# Tuning a nanobody against a DUF1318 protein

The target is a DUF1318 domain-containing protein from Gammaproteobacteria. The site is a mostly helical surface with a few loop residues, and it mixes hydrophobic side chains with charged ones. The binder is a 122-residue nanobody, whose framework carries three variable loops, CDR1 to CDR3.

Target sequence: MKHNTGIKFFTRAFAITFLLLASLATAQTLDQAKADGLIGEKRDGYIGLVQPDASQALTELVNEVNRQRRERYQQIARDNDISVNAVAQLAYARAVEATRSGHFVQDADGRWVRKP

Starting nanobody: QVQLVESGGGLVQAGGSLRLSCAASGRTFSIALMAWFRRAPGKEREFVAAIFQSDGSAYYTDSVKGRFTISRDHAKNTVSLQMNSLRPEDTAVYYCAADSRSRDVFDFEFSWGQGTRVTVSA

A model of the two together, with the target as the first chain:
Amino acid sequence: MKHNTGIKFFTRAFAITFLLLASLATAQTLDQAKADGLIGEKRDGYIGLVQPDASQALTELVNEVNRQRRERYQQIARDNDISVNAVAQLAYARAVEATRSGHFVQDADGRWVRKP
Amino acid sequence: QVQLVESGGGLVQAGGSLRLSCAASGRTFSIALMAWFRRAPGKEREFVAAIFQSDGSAYYTDSVKGRFTISRDHAKNTVSLQMNSLRPEDTAVYYCAADSRSRDVFDFEFSWGQGTRVTVSA
């Protein structure tokens, strides 16, 4: 029974470590897609695909990031008695400010441009 | 904690101009951006303009571009909204907001002023 208890503790430790590594890998994948010019900050406050023929994996990543953003914007909207669209418009401005030189953002006309 | 006090609201005729001011006090070093929102009768509070404290970049909702200018005064921790070519649809209570930088770029912790009323008559 002592070996079985030790295995359970190691399994829990590996699971926690795995979650942390997966989070870091996801962050690097998003950063790499931005650096490769595959995604950028869309004018509506969400991540957009710069090219319409993106891989399924990239499309799924974008969809998941945007789902998380939408949920956060909805919470902020409720907490502050403002519209979700108002939160998203302000989030776009903040996302553009945080975007590195050379990465894509949409301009006012919805065209993809690289930040200077 | 940040306290915000708006001023400059009032009654103005269409085509006229008005300048709103918002003075921030308290822990103002943590403010990452300042913004103006407005609430028209029967509507949700809507974004008008924002200015970033880091570089002074300004952002506007489409309906006010070219007519409204947001500006800041670093020395007085004040943000202003110059409103030109006013229209009856600009009638609203205008609120100053300040966002203190959170740990997440997409998380906002707004402090709100009490609002100042702007009425634009036809």

Every structure and binding change here is computed rather than measured. Each trial modifies the current lead, the best design so far, and is compared with it.

## Trial 1: Ser54His/Asp99Glu/Phe106Tyr

Problem: Does Ser54His/Asp99Glu/Phe106Tyr make the starting nanobody a better binder?

Solution: No, predicted binding is about the same. In CDR2, His54 gains a hydrogen bond to target Glu97, while Glu99 in CDR3 preserves the salt bridge to target Arg94. Tyr106, also in CDR3, hydrogen-bonds to target Glu41 and Arg69 but stops packing against Tyr73 and Ala91. Gains and losses may cancel, and the starting design stays.

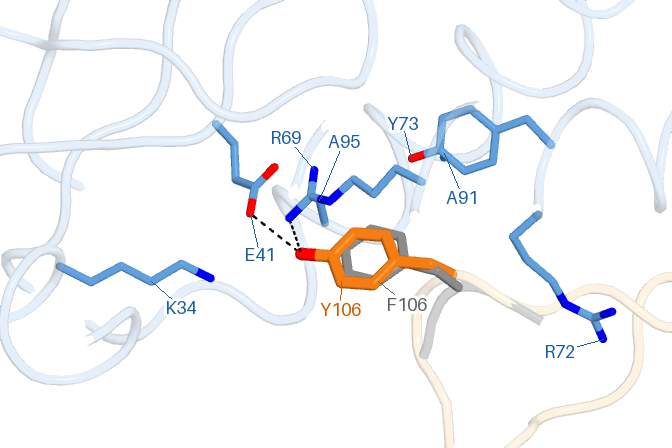
Phe106Tyr near target Glu41, Arg69, Tyr73 and Ala95, with the old side chain gray, the new one orange and target residues blue. Only one of the repeated predictions is pictured each time, with dashes for its possible hydrogen bonds; the text follows the consensus of the predictions, so the two can differ.

## Trial 2: Ser102Thr/Phe108Met

Problem: Is the Ser102Thr/Phe108Met variant at least as good as the current lead?

Solution: Yes, it roughly matches it in the prediction, without replacing it. Either side chain at CDR3 position 102 only grazes target Arg94. Met108 lies against the same target residues as the phenylalanine: Ile76, Val87, Leu90, Ala91 and Arg94. This largely hydrophobic patch apparently does not require an aromatic ring.

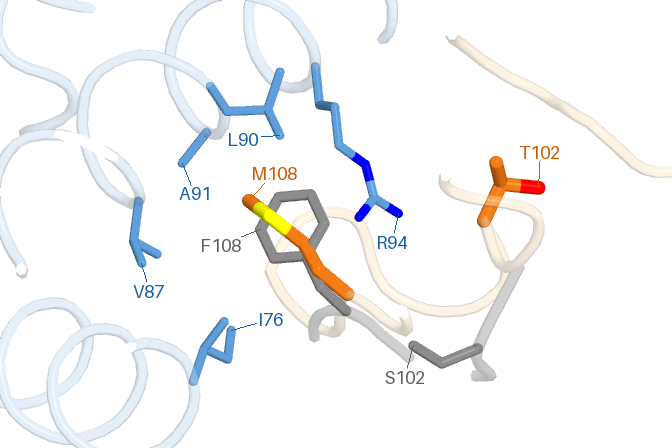
Phe108Met and Ser102Thr with target Ile76, Val87, Leu90, Ala91 and Arg94.

## Trial 3: Phe108Asp

Problem: Does Phe108Asp make the nanobody a weaker binder?

Solution: Yes, it is predicted to be weaker. Aspartate keeps none of the ring's contacts, probably because a short, charged side chain is costly to bury in a greasy patch. Nearby, binder Asp104 loses its salt bridge to target Arg72, and binder Val105 its backbone hydrogen bond to target Arg94. The change is dropped.

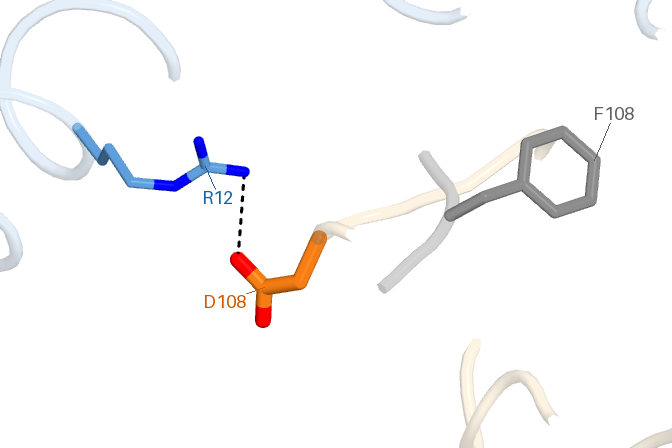
Phe108Asp, with the old binder laid onto the new pose and target Arg12 drawn.

## Trial 4: Phe52Arg/Ser54Gly/Phe106Tyr

Problem: Does Phe52Arg/Ser54Gly/Phe106Tyr improve binding?

Solution: No, the model finds little difference, so the current lead stays. Phe52 in CDR2 rests against target Ala93, Arg94 and Glu97. Arginine keeps the Glu97 contact and hydrogen-bonds to the Ala93 backbone, but leaves Arg94. Binder Gly54 makes no lasting contact, and Tyr106 trades packing on target Ala91 for a hydrogen bond to Arg69.

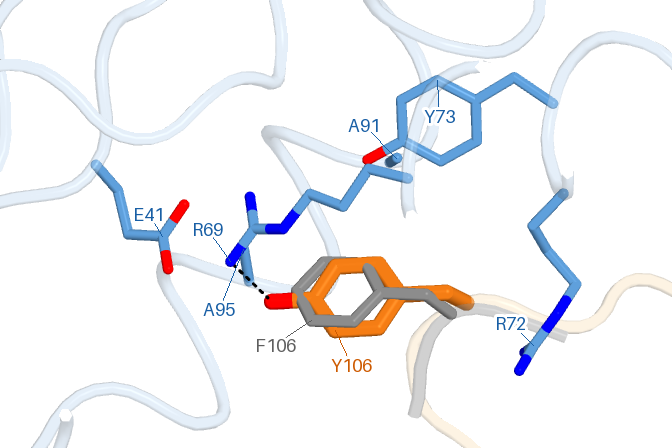
Phe106Tyr among target Glu41, Arg69, Arg72, Tyr73, Ala91 and Ala95.

## Trial 5: Asp99Trp

Problem: The current lead sets the bar. Does Asp99Trp clear it?

Solution: No, its predicted binding falls short, and it is discarded. Tryptophan leans against target Arg94 but cannot form aspartate's salt bridge. That arginine also loses its backbone hydrogen bond with binder Val105 and its packing with binder Phe108. Both the missing charge and the added bulk could be responsible.

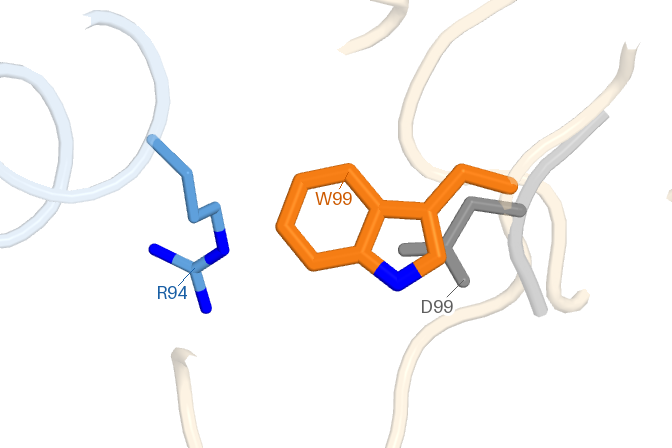
Asp99Trp beside target Arg94.

## Trial 6: Arg101Lys/Phe108Met

Problem: Might Arg101Lys/Phe108Met weaken binding?

Solution: It is predicted to strengthen it, in fact, and becomes the current lead. In CDR3, Lys101 gives up arginine's faint contact with target Arg94, while Met108 covers the same patch as phenylalanine. Binder Leu33 now meets target Arg94, and binder Glu44 hydrogen-bonds to the backbone of target Ser83. Both gains also appear in trial 2, however, so the contacts do not clearly explain the improvement.

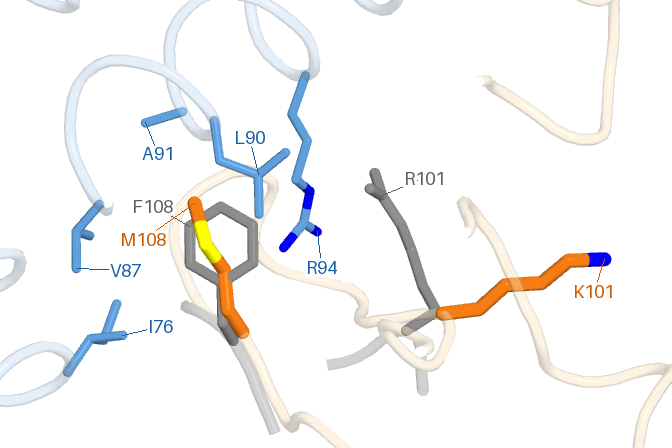
Phe108Met and Arg101Lys with target Ile76, Val87, Leu90, Ala91 and Arg94.

## Trial 7: Met34Ile

Problem: Does Met34Ile make a better binder?

Solution: Yes, the model says it does, and the change is kept. Neither side chain at this CDR1 position holds a target contact, so the effect is presumably indirect, perhaps through the nanobody's internal packing. Framework Arg45 gains a hydrogen bond to the backbone of target Asp81, although binder Glu44 loses its bond to target Ser83. Binder Asp55 now sits near the similarly charged target Glu97.

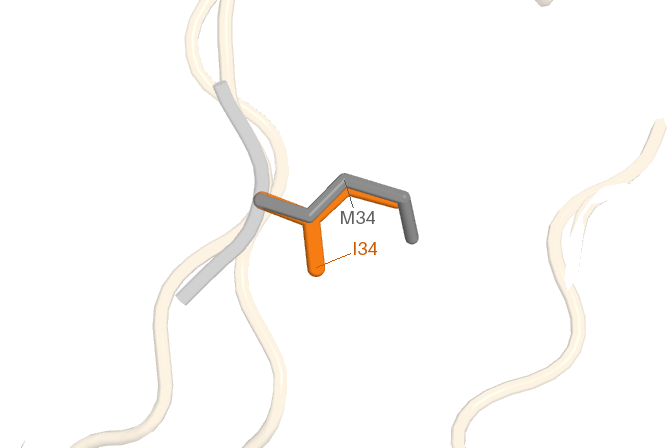
Met34Ile, with no target residue close enough to draw.

## Trial 8: Leu33Gln/Ala50Ile/Phe106Val

Problem: Does Leu33Gln/Ala50Ile/Phe106Val at least equal the current lead?

Solution: No, it falls short in the prediction and is set aside. Ile50 in CDR2 fits more closely against target Leu90 than alanine, but polar Gln33 in CDR1 loses leucine's contacts with target Leu90 and Arg94. The smaller Val106 touches target Arg69, Arg72 and Tyr73 but no longer reaches Ala91 or Ala95. Lost hydrophobic packing plausibly outweighs the gains.

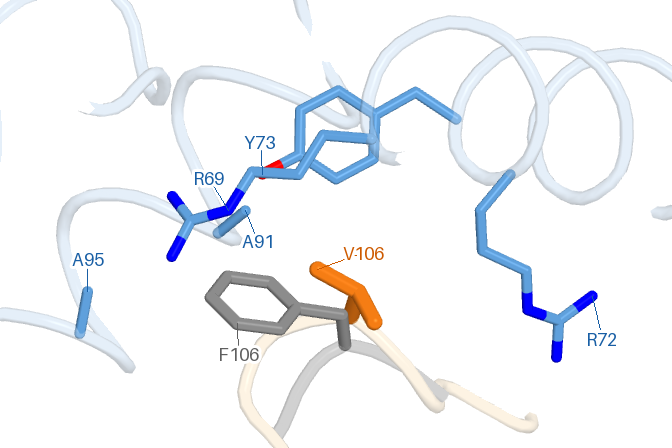
Phe106Val with target Arg69, Arg72, Tyr73, Ala91 and Ala95.

## Trial 9: Asp99Lys

Problem: Is the nanobody a weaker binder with Asp99Lys?

Solution: Yes, far weaker by prediction, so the current lead stands. The salt bridge to target Arg94 disappears, and lysine finds no stable partner. Binder Val105 and Asp107 also lose their backbone hydrogen bonds to that arginine. A positive charge here likely repels it and unsettles the surrounding CDR3 loop.

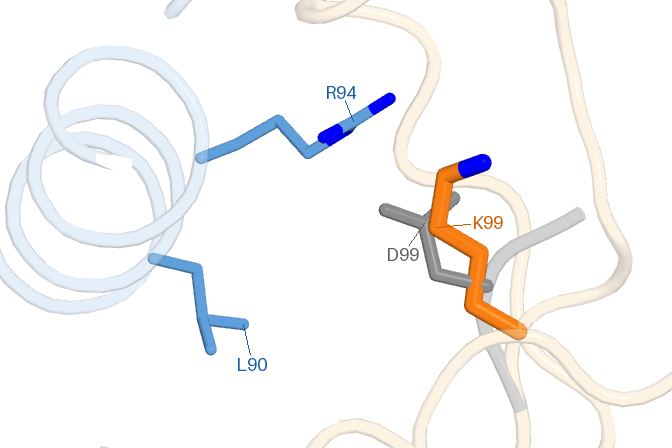
Asp99Lys with target Leu90 and Arg94.

## Trial 10: Tyr59Leu/Phe106His

Problem: Does Tyr59Leu/Phe106His give a better binder?

Solution: No, a worse one in the model, and neither change is kept. Tyr59 in CDR2 spans target Tyr92, Ala93 and Val96, whereas leucine merely brushes target Gln89. Binder His106 hydrogen-bonds to target Arg69 but gives up Ala91 and Ala95. Framework contacts with target Asp81 and Ser83 are lost too. Both smaller side chains seem to cover the helix less well.

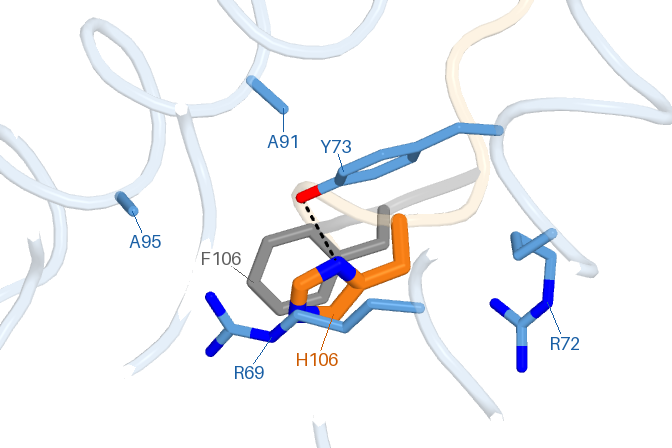
Phe106His with target Arg69, Arg72, Tyr73, Ala91 and Ala95.

## Trial 11: Tyr59Met/Asp107Tyr

Problem: Can Tyr59Met/Asp107Tyr keep up with the current lead?

Solution: No, its computed binding falls short, and it is dropped. Met59 touches target Gln89 and Ala93 but misses Tyr92 and Val96. In CDR3, Tyr107 makes only glancing contacts and loses the backbone hydrogen bond to target Arg94. Framework Arg45 also loses its hydrogen bonds to target Asn80, Asp81 and Ser83. Either change could account for the decline.

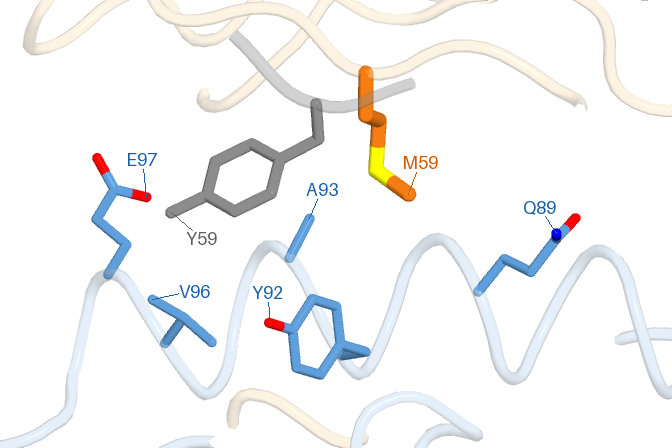
Tyr59Met with target Gln89, Tyr92, Ala93, Val96 and Glu97.

## Trial 12: Asp55Arg/Ser57Tyr/Asp99Lys

Problem: Would Asp55Arg/Ser57Tyr/Asp99Lys make binding weaker?

Solution: Yes, predicted binding is far weaker, and nothing carries forward. In CDR2, Arg55 removes a negative charge near target Glu97 but hardly engages it, and Tyr57 finds no lasting contact. As in trial 9, target Arg94 loses its salt bridge and its backbone bonds with binder Val105 and Asp107. Since Asp99Lys does that alone, it is the likely main cause.

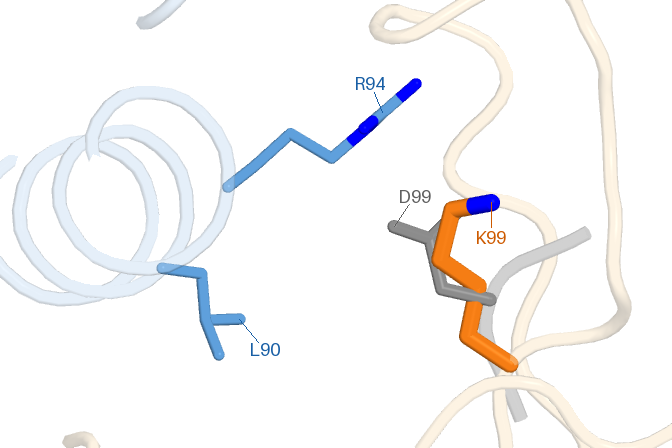
Asp99Lys near target Leu90 and Arg94.

## Trial 13: Ser57Asn

Problem: Does Ser57Asn improve the binder?

Solution: Yes, it is predicted to, and the variant becomes the current lead. Serine only skims target Glu97, while asparagine hydrogen-bonds to it, probably because its amide reaches farther. Binder Tyr59 also settles against that glutamate, and binder Val105 against target Ala95.

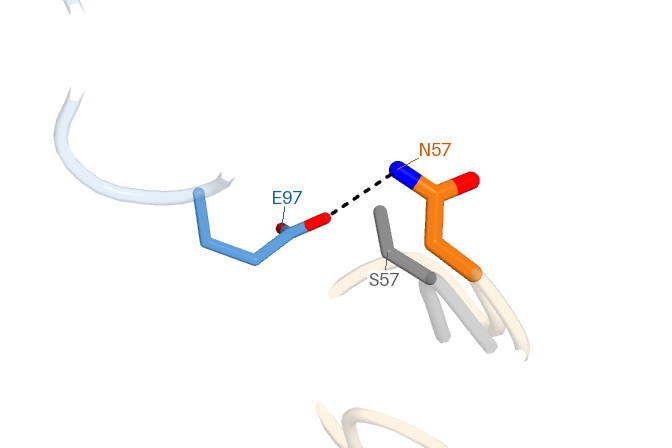
Ser57Asn beside target Glu97.

## Trial 14: Phe52Leu/Ser100Asp/Asp107Ser

Problem: Does Phe52Leu/Ser100Asp/Asp107Ser meet the current lead's standard?

Solution: No, modelled binding falls short, so the changes are discarded. Leu52 retains target Ala93 and Glu97 but loses Arg94, and binder Ser107 lacks the backbone bond to that arginine. Asp100 in CDR3 forms no salt bridge with it, despite the complementary charge. A looser hold on target Arg94 may outweigh new hydrogen bonds elsewhere.

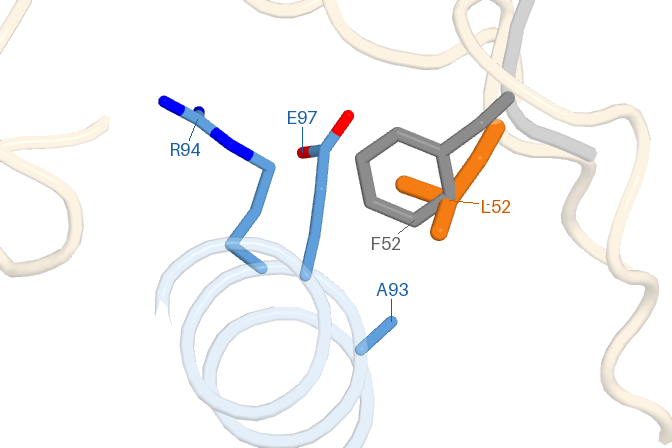
Phe52Leu with target Ala93, Arg94 and Glu97.

## Trial 15: Ala32Asp/Asp55Asn/Asp99Val

Problem: Does Ala32Asp/Asp55Asn/Asp99Val leave the nanobody a weaker binder?

Solution: Not weaker; it is predicted to be stronger, and all three changes are kept. Val99 exchanges the salt bridge to target Arg94 for packing, while Asp32 supplies a new bridge from CDR1, where alanine had no steady contact. Binder Ser100 and Ser102 add hydrogen bonds to the same arginine. Binder Asn55 turns the like-charge pairing with target Glu97 into a hydrogen bond.

No single change can take the credit, but the result suggests that the acidic partner of target Arg94 can come from either loop.

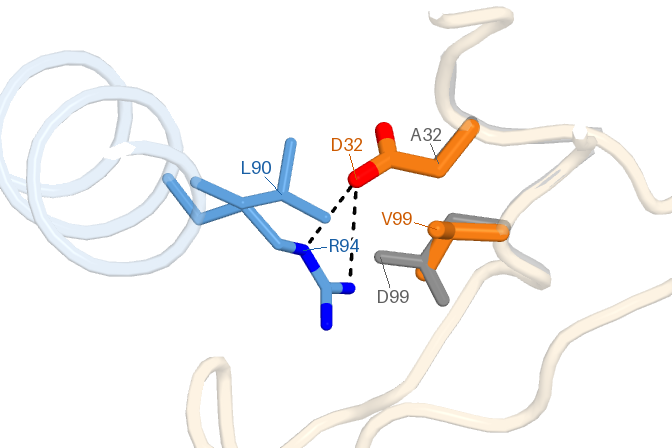
Asp99Val and Ala32Asp with target Leu90 and Arg94.

## Trial 16: Phe52Gln/Lys101Glu

Problem: Does Phe52Gln/Lys101Glu make a better binder?

Solution: No, the prediction is a worse one, and the current lead stays. Gln52 still meets target Glu97 but loses the ring's packing against Ala93 and Arg94. Binder Glu101, like the lysine before it, only grazes target Arg94. The charge reversal seems to offer little in return for the lost packing.

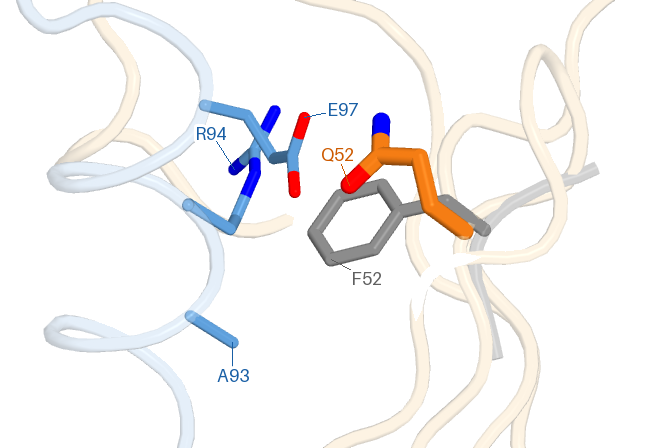
Phe52Gln with target Ala93, Arg94 and Glu97.

## Trial 17: Asp104Gln

Problem: Is Asp104Gln at least as good as the current lead?

Solution: Yes, it about matches it in the model, though it is not adopted. Both side chains at this CDR3 position only brush target Arg94, which may be why the charge matters little here. Binder Val105 gains contact with target Ala95, while binder Val99 loses its packing, and Ser102 its hydrogen bond, with target Arg94.

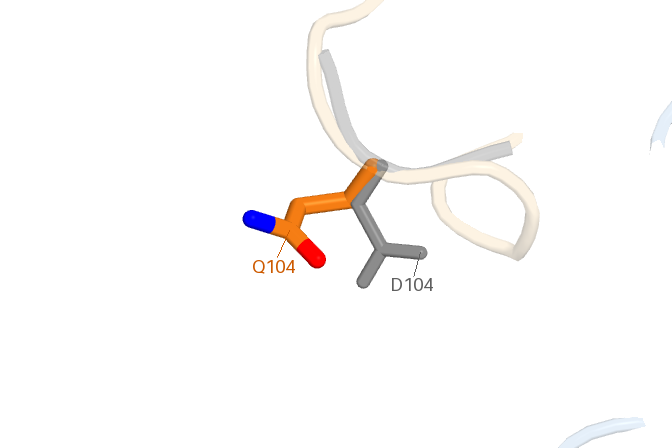
Asp104Gln, with no target residue near enough to show.

## The resulting design

The best design comes from trial 15 and is predicted to bind far better than the start. It carries Ala32Asp/Met34Ile/Asp55Asn/Ser57Asn/Asp99Val/Arg101Lys/Phe108Met, and its interface is modelled with confidence.

Final sequence: QVQLVESGGGLVQAGGSLRLSCAASGRTFSIDLIAWFRRAPGKEREFVAAIFQSNGNAYYTDSVKGRFTISRDHAKNTVSLQMNSLRPEDTAVYYCAAVSKSRDVFDMEFSWGQGTRVTVSA

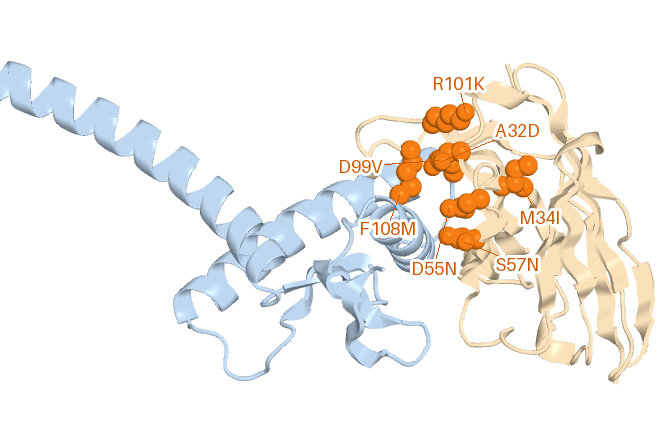
The whole final complex, with the target pale blue, the binder pale orange and side chains that differ from the start as orange spheres.

## What this target wants

The predictions favor a binder organized around target Arg94. An acidic side chain at binder position 32 or 99 pairs with its charge, and CDR3 adds backbone hydrogen bonds from positions 100, 105 and 107. Next to target Glu97, they favor neutral hydrogen-bond donors, such as asparagine at binder positions 55 and 57.

The patch around target Ile76, Leu90 and Ala91 suits methionine or phenylalanine at binder position 108, supported by binder Leu33 and Phe110. The binder's aromatic Phe52, Tyr59 and Phe106 cover the helices, although variants with Tyr106, including one with Arg52, hold level. Framework Phe37, Arg39, Arg45 and Trp112 hold the target loop from Asp81 to Ser83, and isoleucine is favored at binder position 34 without steady contact of its own.

Above all, the predictions argue against lysine at binder position 99, and also against tryptophan there or aspartate at 108. Variants that give up packing at binder positions 33, 52, 59 or 106 usually fare worse too, though those changes are only tested in combination.